# An antibody Fv against a bacterial KTSC domain, swap by swap

Our target was a bacterial KTSC domain-containing protein: MQLLRHASLCGKSAVRSSSLRSVRYDQEQRVLEVEFTNGTVHQYFDVLPEGYRGLMAAESHGRYFHYHVRDKSYRYRETN

Our starting binder was this antibody Fv: VH: QVQLVQSGAEVKKPGASVKVSCKASGYTSTVYFINWVRQAPRQGLEWMGMILNGNGNTRYAQKFKDRVTMTRDTSTSTVYMELSSLRSEDTAVYYCAREPEDPDEFGMAYWGQGTLVTVSS VL: DIVMTQTPLSLSVTPGQPASISCRSSESLVDDDGDNWLYWYLHKPGQPPQLLIYLVSTRASGVPDRFSGSGSGTDFTLKISRVEAEDVGVYYCMQDLKGPITFGGGTKVEIK

The two are predicted to dock like this:
Amino acid sequence: MQLLRHASLCGKSAVRSSSLRSVRYDQEQRVLEVEFTNGTVHQYFDVLPEGYRGLMAAESHGRYFHYHVRDKSYRYRETN
Amino acid sequence: QVQLVQSGAEVKKPGASVKVSCKASGYTSTVYFINWVRQAPRQGLEWMGMILNGNGNTRYAQKFKDRVTMTRDTSTSTVYMELSSLRSEDTAVYYCAREPEDPDEFGMAYWGQGTLVTVSS
Amino acid sequence: DIVMTQTPLSLSVTPGQPASISCRSSESLVDDDGDNWLYWYLHKPGQPPQLLIYLVSTRASGVPDRFSGSGSGTDFTLKISRVEAEDVGVYYCMQDLKGPITFGGGTKVEIK
């Protein structure tokens, strides 16, 4: 049985991107949720835990997100 | 150190298919994109598509979308690019390439040695 | 698709002299954070392509400091302050701001 709720991790140093406000990762569903500074929220599917850890280990969350997640092979949806 | 080793040269007839392999080693990350880039004789570099090794998701350049299939075998750390309905203009050296291990570095930093595919009647 | 246009198509350079290669994109390569997703590669005869520069101006590991990149938006330049024999090959700019990834047509650098 999967847990439907996971402890959310706040992005390091508040996601020092001018375009990203926060990130949250659901490890059981493998969904990366990204809140942009303009208020929109995207959910990226099939993000492996290693991908999330790479994001959080990066000094620049915005560059990592752009290079590894945005406009790549991930399916996503806007949730707001 | 990251290494990408590709399968050997192939000679094919028009209408056939070719499947090129790219085996990765020497890395600590299990989540990375493998890009496929080719160069026909006296032509520039041309991106064909990418596959995310971790989940197998793909994105293809429109030019190749109907003829290319990229797959992976996580147990052997190998990705494959298959190009079908080959034509003489598909004669090229095919490369696999991936990003650096450092999450704050970017670009196709590691390249396979290239695989020559010759399409001739 | 973002079209990448390089000039000149070829350069013939006396060893020790500078070289400059231009790349122009059909759309701005600037993302929402102000980063320009522009790269330079060198393809030497008999070798795979080699990443030289990413994000306009950052040299990849092991790339000599005689290579420098500059520019923003749609106009970018690669400079080689002193061309050496081992710099012979075809130079490509590339973008990955938006898929599909696209390369410039290449600039061949030769020694005369």
């Amino acid at each position: 049985m999967q847990l439907l709720r996971h402890a959310s991790l706040c992005g390091k140093s508040a996601v020092r991107s001018s375009s990203l406000r926060s990130v949250r990762y659901d490890q059981e569903q493998r969904v990366l949720e990204v809140e942009f500074t303009n208020g929109t929220v995207h959910q990226y599917f099939d993000v492996l835990p290693e991908g999330y850890r790479g994001l959080m280990a990066a000094e620049s969350h915005g560059r990592y997100f752009h290079y590894h997640v945005r406009d790549k092979s991930y399916r996503y949806r806007e949730t707001n | 150190q990251v290494q990408l080793v590709q399968s050997g040269a192939e000679v094919k007839k028009p209408g056939a298919s070719v499947k090129v392999s790219c085996k990765a080693s020497g890395y600590t990350s299990t989540v990375y994109f493998i890009n496929w880039v080719r160069q026909a004789p006296r032509q520039g570099l041309e991106w064909m598509g990418m596959i995310l090794n971790g989940n197998g998701n793909t994105r293809y350049a429109q030019k190749f979308k109907d003829r290319v299939t990229m797959t992976r075998d996580t147990s052997t750390s190998t990705v494959y690019m298959e190009l079908s309905s080959l034509r003489s203009e598909d004669t090229a050296v095919y490369y696999c390439a991936r990003e650096p291990e450092d999450p704050d570095e970017f670009g196709m930093a590691y390249w396979g040695q290239g695989t020559l595919v010759t399409v001739s009647s | 698709d973002i079209v990448m246009t390089q000039t000149p198509l070829s350069l013939s350079v006396t060893p020790g002299q500078p070289a400059s290669i231009s790349c122009r994109s059909s759309e701005s390569l600037v993302d929402d954070d102000g980063d320009n997703w522009l790269y330079w590669y060198l393809h030497k005869p008999g070798q795979p392509p080699q990443l030289l520069i990413y994000l306009v101006s950052t040299r990849a590991s092991g790339v000599p400091d005689r290579f420098s990149g500059s520019g923003s938006g749609t106009d970018f330049t690669l400079k080689i302050s002193r061309v050496e024999a081992e710099d012979v090959g075809v130079y490509y700019c590339m973008q990955d701001l938006k898929g599909p990834i696209t390369f410039g047509g290449g600039t061949k650098v030769e020694i005369k």

The site combined a helical face, including R63, H66, Y67 and H68, with the loop from D71 to Y74 and a patch around L48 and E50. I'll mark the antibody's heavy and light chain residues HC and LC, numbered sequentially along each chain; unmarked residues belong to the target. Nothing here was measured, since every structure was predicted and every binding outcome inferred from those predictions. Each variant was made from, and compared with, the best so far, which I'll call the working design.

## 1. HC V31->Y, HC D104->W, HC G107->I

With these three swaps, predicted affinity fell sharply. HC V31 had rested against L48 and E50, HC D104 had hydrogen-bonded to the backbone of E59 and S60, and the backbone of HC G107 had bonded to Y67. The variant could not be placed reliably. Every new side chain was larger, so crowding was plausible, though we couldn't say where.

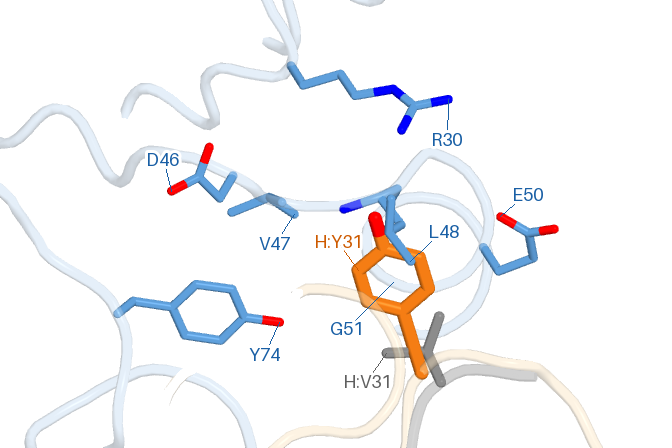
HC V31->Y laid onto the earlier pose, with the old side chain gray, the new one orange, and target residues including L48, E50 and G51 blue. Each close-up shows one of several predicted models, with close polar atoms joined by dashes; the discussion ignores those that don't recur across predictions.

## 2. LC D96->I

This single swap was predicted to bind worse. LC D96 had only grazed H66, Y67 and K72, yet with isoleucine the pose became uncertain. Perhaps a branched hydrocarbon suited this polar neighborhood less well than an acid did.

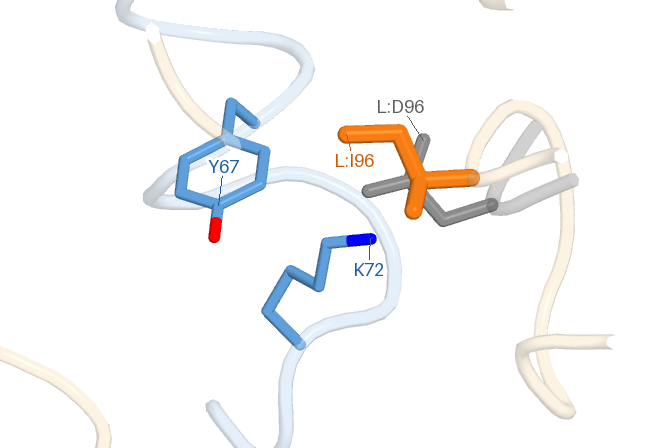
LC D96->I with Y67 and K72.

## 3. HC F33->Y, LC L97->T, LC G99->F

By the model, this trio was far less likely to bind. HC F33 had lain against H68 and K72, LC L97 had brushed H66 and D71, and the backbone of LC G99 had hydrogen-bonded to D71. No dependable pose emerged. A bulky ring in place of glycine was one suspect, but the swaps weren't separated.

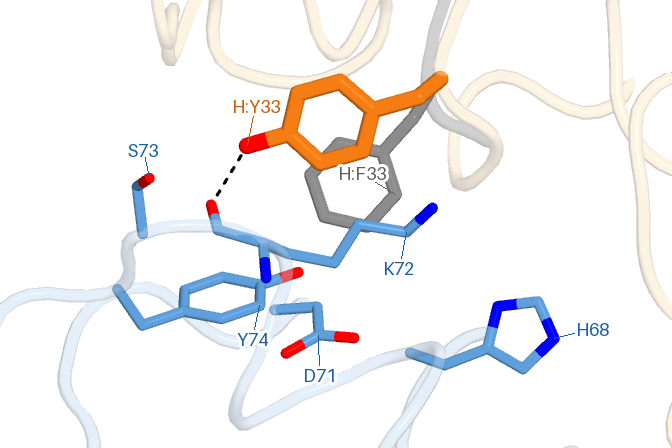
HC F33->Y with H68 and residues D71 to Y74.

## 4. HC T30->E, HC F106->Y, LC D32->N

Together, these swaps were expected to reduce affinity. HC E30 lost threonine's hydrogen bond to E50 and put one acid near another. LC N32 gave up a salt bridge with R70 for contacts with S18 and S19, while HC Y106 kept the packing against R63 and Y67. Nearby, HC P103 lost its packing against A58, and HC D104 its bond to S60. The losses may have outweighed the new serine contacts.

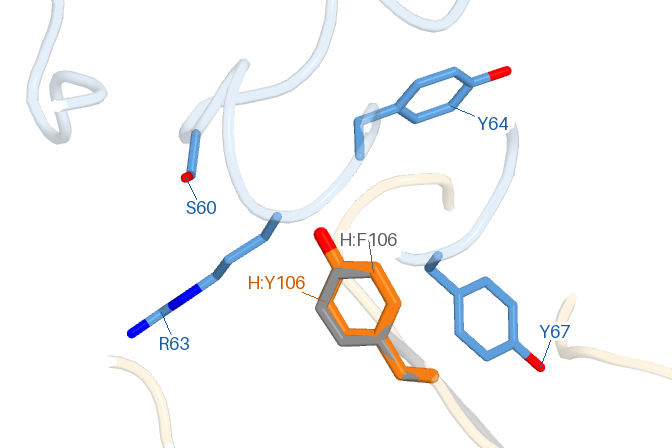
HC F106->Y with S60, R63, Y64 and Y67.

## 5. LC L97->D

With aspartate here, predicted affinity rose, and this became the working design. Neither side chain did more than skim the target, so the benefit was probably indirect. LC D31 gained a hydrogen bond to H66, and LC D96 a salt bridge with K72. In exchange, D71 lost its salt bridge with HC R59 and its bond to LC G99, and HC R59 came close to the similarly charged K72.

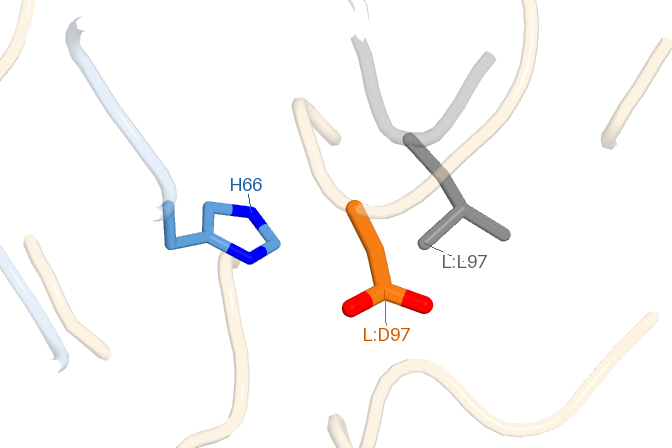
LC L97->D with H66.

## 6. HC N57->A, LC D32->Y, LC W37->Y

This combination was predicted to bind much worse. HC N57 had bonded to the backbone of S73, and LC D32 had only brushed S18 and S19. LC W37 had covered R63, H66 and Y67, with a hydrogen bond to H66. The variant had no reliable pose; losing the asparagine's amide or shrinking the tryptophan's ring could each have contributed.

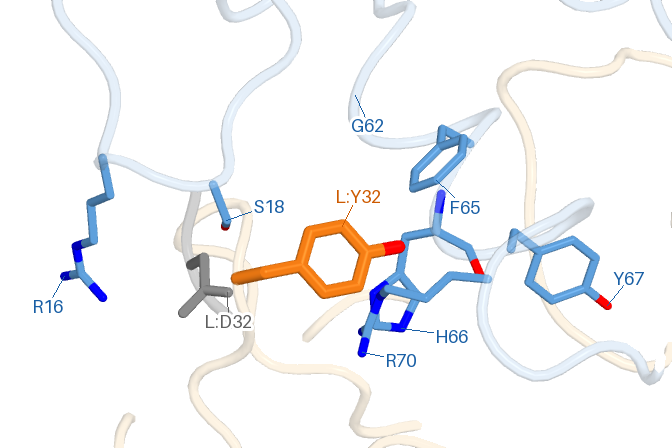
LC D32->Y laid onto the earlier pose, with target residues including S18, H66 and R70.

## 7. HC F33->Y, HC L52->N, LC D97->L

These swaps were expected to enhance affinity, and all were carried forward. HC Y33 kept a ring against K72, added packing against H68 and S73, and hydrogen-bonded to S73 and the backbone of H68. HC N52 traded leucine's packing against Y74 for hydrogen bonds to S73 and Y74.

Restoring LC L97 undid variant 5, and the LC D31 bond and LC D96 salt bridge disappeared, as did the charge conflict at HC R59. The new polar contacts around S73 offered a plausible explanation for the gain, though no swap could claim it alone.

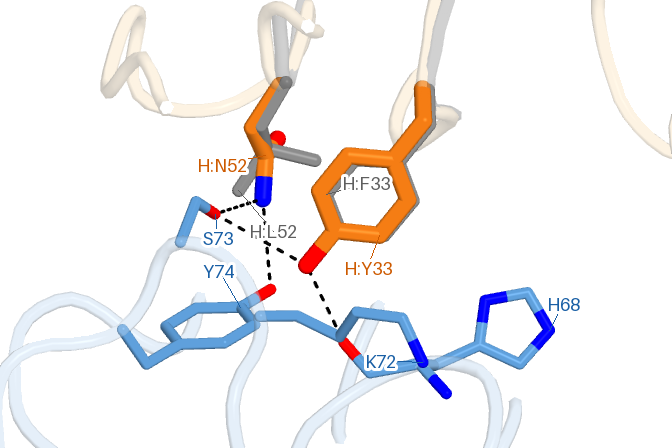
HC F33->Y and HC L52->N with H68, K72, S73 and Y74.

## 8. HC M108->L, HC A109->L, LC D32->S

Predicted affinity fell steeply with this set. HC position 108 still just grazed Y67, and HC position 109 had no lasting target contact either way. LC S32 exchanged the R70 salt bridge for hydrogen bonds to S18 and S19, and HC T30 lost its bonds to E50. The leucines might have disturbed their own loop, but the contacts only partly explained so large a drop.

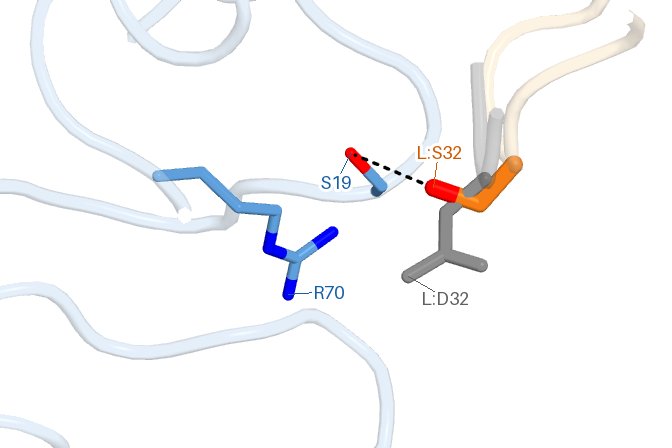
LC D32->S with S19 and R70.

## 9. HC E99->S, HC P103->R, HC G107->A

These swaps, all in the third heavy chain loop, made binding far less likely, by the model. HC E99 had leaned on Y67 and H68, HC P103 on A58 and Y64, and HC G107 had bonded to Y67 through its backbone. The new pose was too uncertain to read. Proline and glycine often set a loop's shape, so replacing both may have distorted this one.

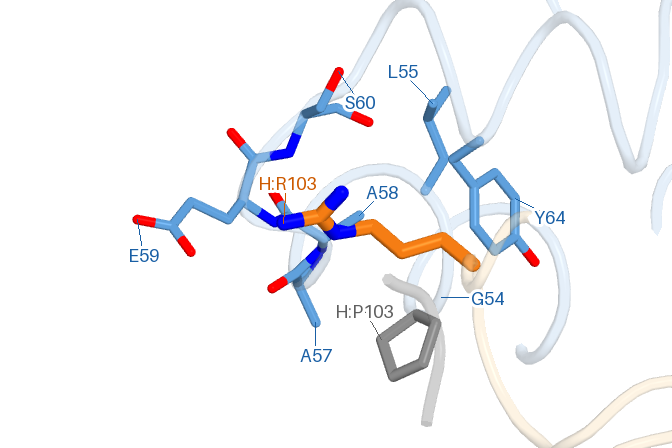
HC P103->R laid onto the earlier pose, with target residues including A58, E59 and Y64.

## 10. HC N52->L

Putting leucine back was expected to reduce affinity. Hydrogen bonds to S73 and Y74 gave way to packing against Y74, and HC M50 lost its contact with K72. HC V31 and HC Y33 picked up contacts, apparently without making up the difference. In this background, the predictions favored asparagine, perhaps because its amide could pair with the target's hydroxyls.

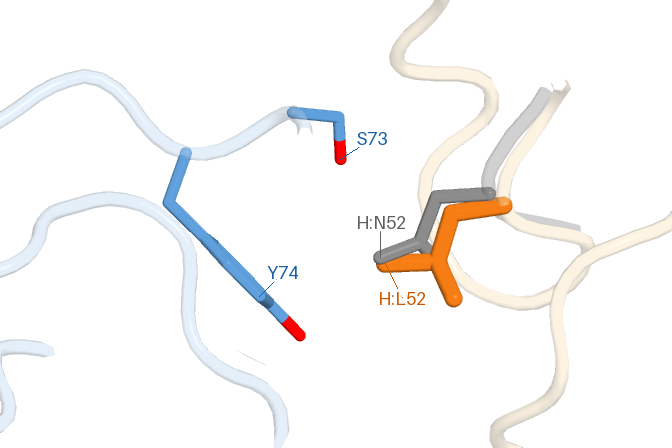
HC N52->L with S73 and Y74.

## 11. HC T30->S, HC Y33->F, HC G54->A

This variant was predicted to bind worse. HC S30 preserved the bonds to E50, and HC A54 added packing against L48. HC F33 still lay against H68 and K72 but lost tyrosine's hydrogen bonds. That fitted a useful role for the hydroxyl, although HC N52 also lost its bond to Y74, and HC N55 its bond to the backbone of D46.

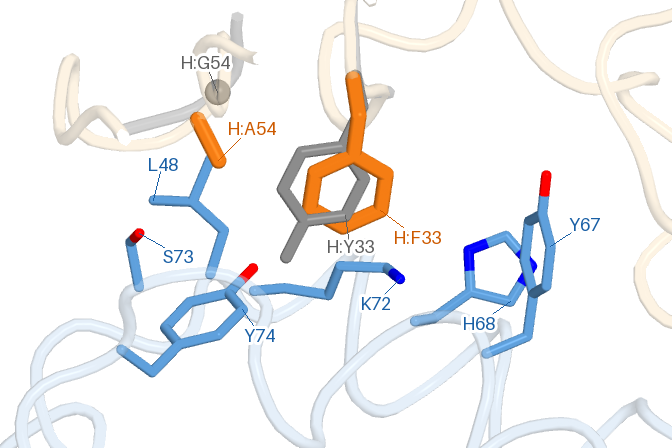
HC Y33->F and HC G54->A with target residues including L48, H68, K72 and S73.

## 12. HC N53->Y

Here predicted affinity stayed about level, and the working design was kept. Neither residue made lasting contact with the target, which probably explained why a much larger side chain was tolerated.

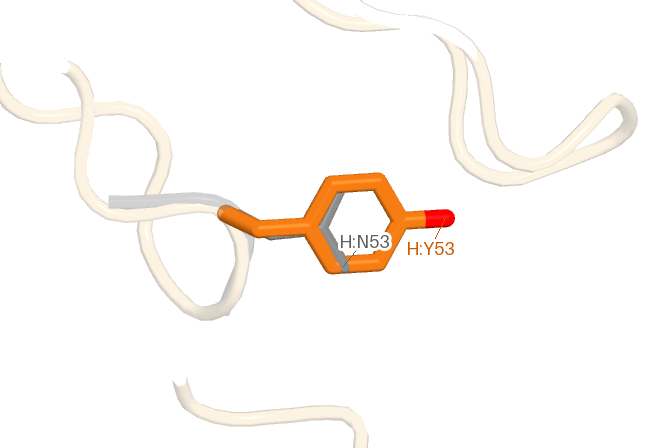
HC N53->Y, with no target residue close enough to be drawn.

## 13. LC W37->D

This swap alone left the antibody far less likely to bind, by the model. Tryptophan had spread across R63, H66 and Y67, and without it no trustworthy pose remained. You might expect an acid to pair with R63, but a small charged group apparently couldn't replace that broad aromatic surface.

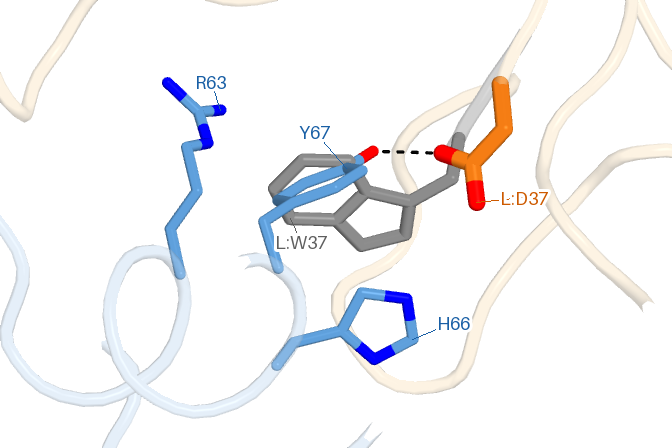
LC W37->D with R63, H66 and Y67.

## 14. HC S29->N, HC F106->L, LC W37->Y

These three were expected to reduce affinity greatly. HC S29 had only skimmed E50, whereas HC F106 and LC W37 had both pressed against R63 and Y67. The variant couldn't be positioned with confidence. Shrinking both aromatic residues on the same helix seemed the likeliest cause; LC Y37 had also featured in variant 6, but was never tested alone.

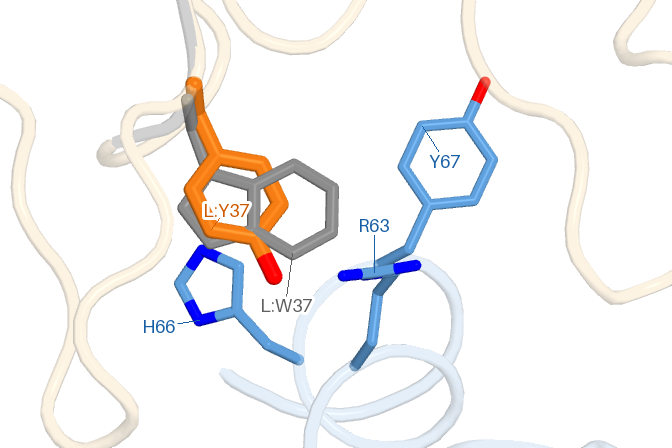
LC W37->Y with R63, H66 and Y67.

## 15. HC N52->L, HC N53->Y, HC E99->D

This set was predicted to bind better, and it became the working design. HC D99 gave up glutamate's packing against H68 but stayed against Y67 and hydrogen-bonded to it. HC L52 again traded hydrogen bonds for packing against Y74, and HC Y53 made no steady contact. Elsewhere, HC V31 reached G51, HC R59 settled against K72, and HC Y33 bonded to the backbone of S73.

Singly, HC N52->L had lowered predicted affinity and HC N53->Y had left it level. That pointed to the shorter acid at HC position 99, though the swaps may have depended on one another.

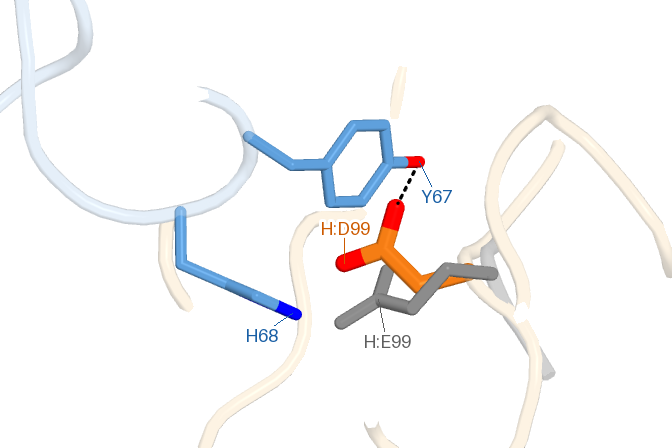
HC E99->D with Y67 and H68.

## What this target wants from a binder

Variant 15 was the best overall, predicted to bind far better than the start, with a confidently modelled interface. Its net changes were HC F33->Y, HC N53->Y and HC E99->D.

Its sequence was: VH: QVQLVQSGAEVKKPGASVKVSCKASGYTSTVYYINWVRQAPRQGLEWMGMILYGNGNTRYAQKFKDRVTMTRDTSTSTVYMELSSLRSEDTAVYYCARDPEDPDEFGMAYWGQGTLVTVSS VL: DIVMTQTPLSLSVTPGQPASISCRSSESLVDDDGDNWLYWYLHKPGQPPQLLIYLVSTRASGVPDRFSGSGSGTDFTLKISRVEAEDVGVYYCMQDLKGPITFGGGTKVEIK

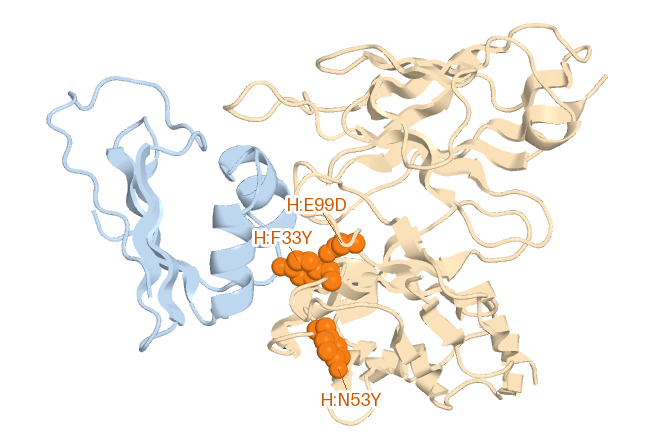
The whole final complex, with the target pale blue, the binder pale orange and the side chains that differ from the start as orange spheres.

The predictions favored broad aromatic cover over R63, H66 and Y67, most clearly from LC W37, with HC F106 alongside and LC D35 pairing with R63. They also favored well-placed hydrogen bonding groups: a short acid at HC position 99 for Y67, and tyrosine at HC position 33 for H68 and S73, though both arrived with other swaps. A small hydroxyl side chain at HC position 30 kept the bonds to E50. HC position 52 preferred asparagine in a direct comparison but accepted leucine in the best design, and HC position 53 tolerated a large ring.

The predictions argued against a small acid in place of LC W37, or isoleucine in place of LC D96. More tentatively, since the evidence came from combined swaps, they favored keeping an acid away from E50 and leaving HC P103, HC G107 and LC G99 as they were, where loop shape and backbone bonds appeared to hold the antibody against its target.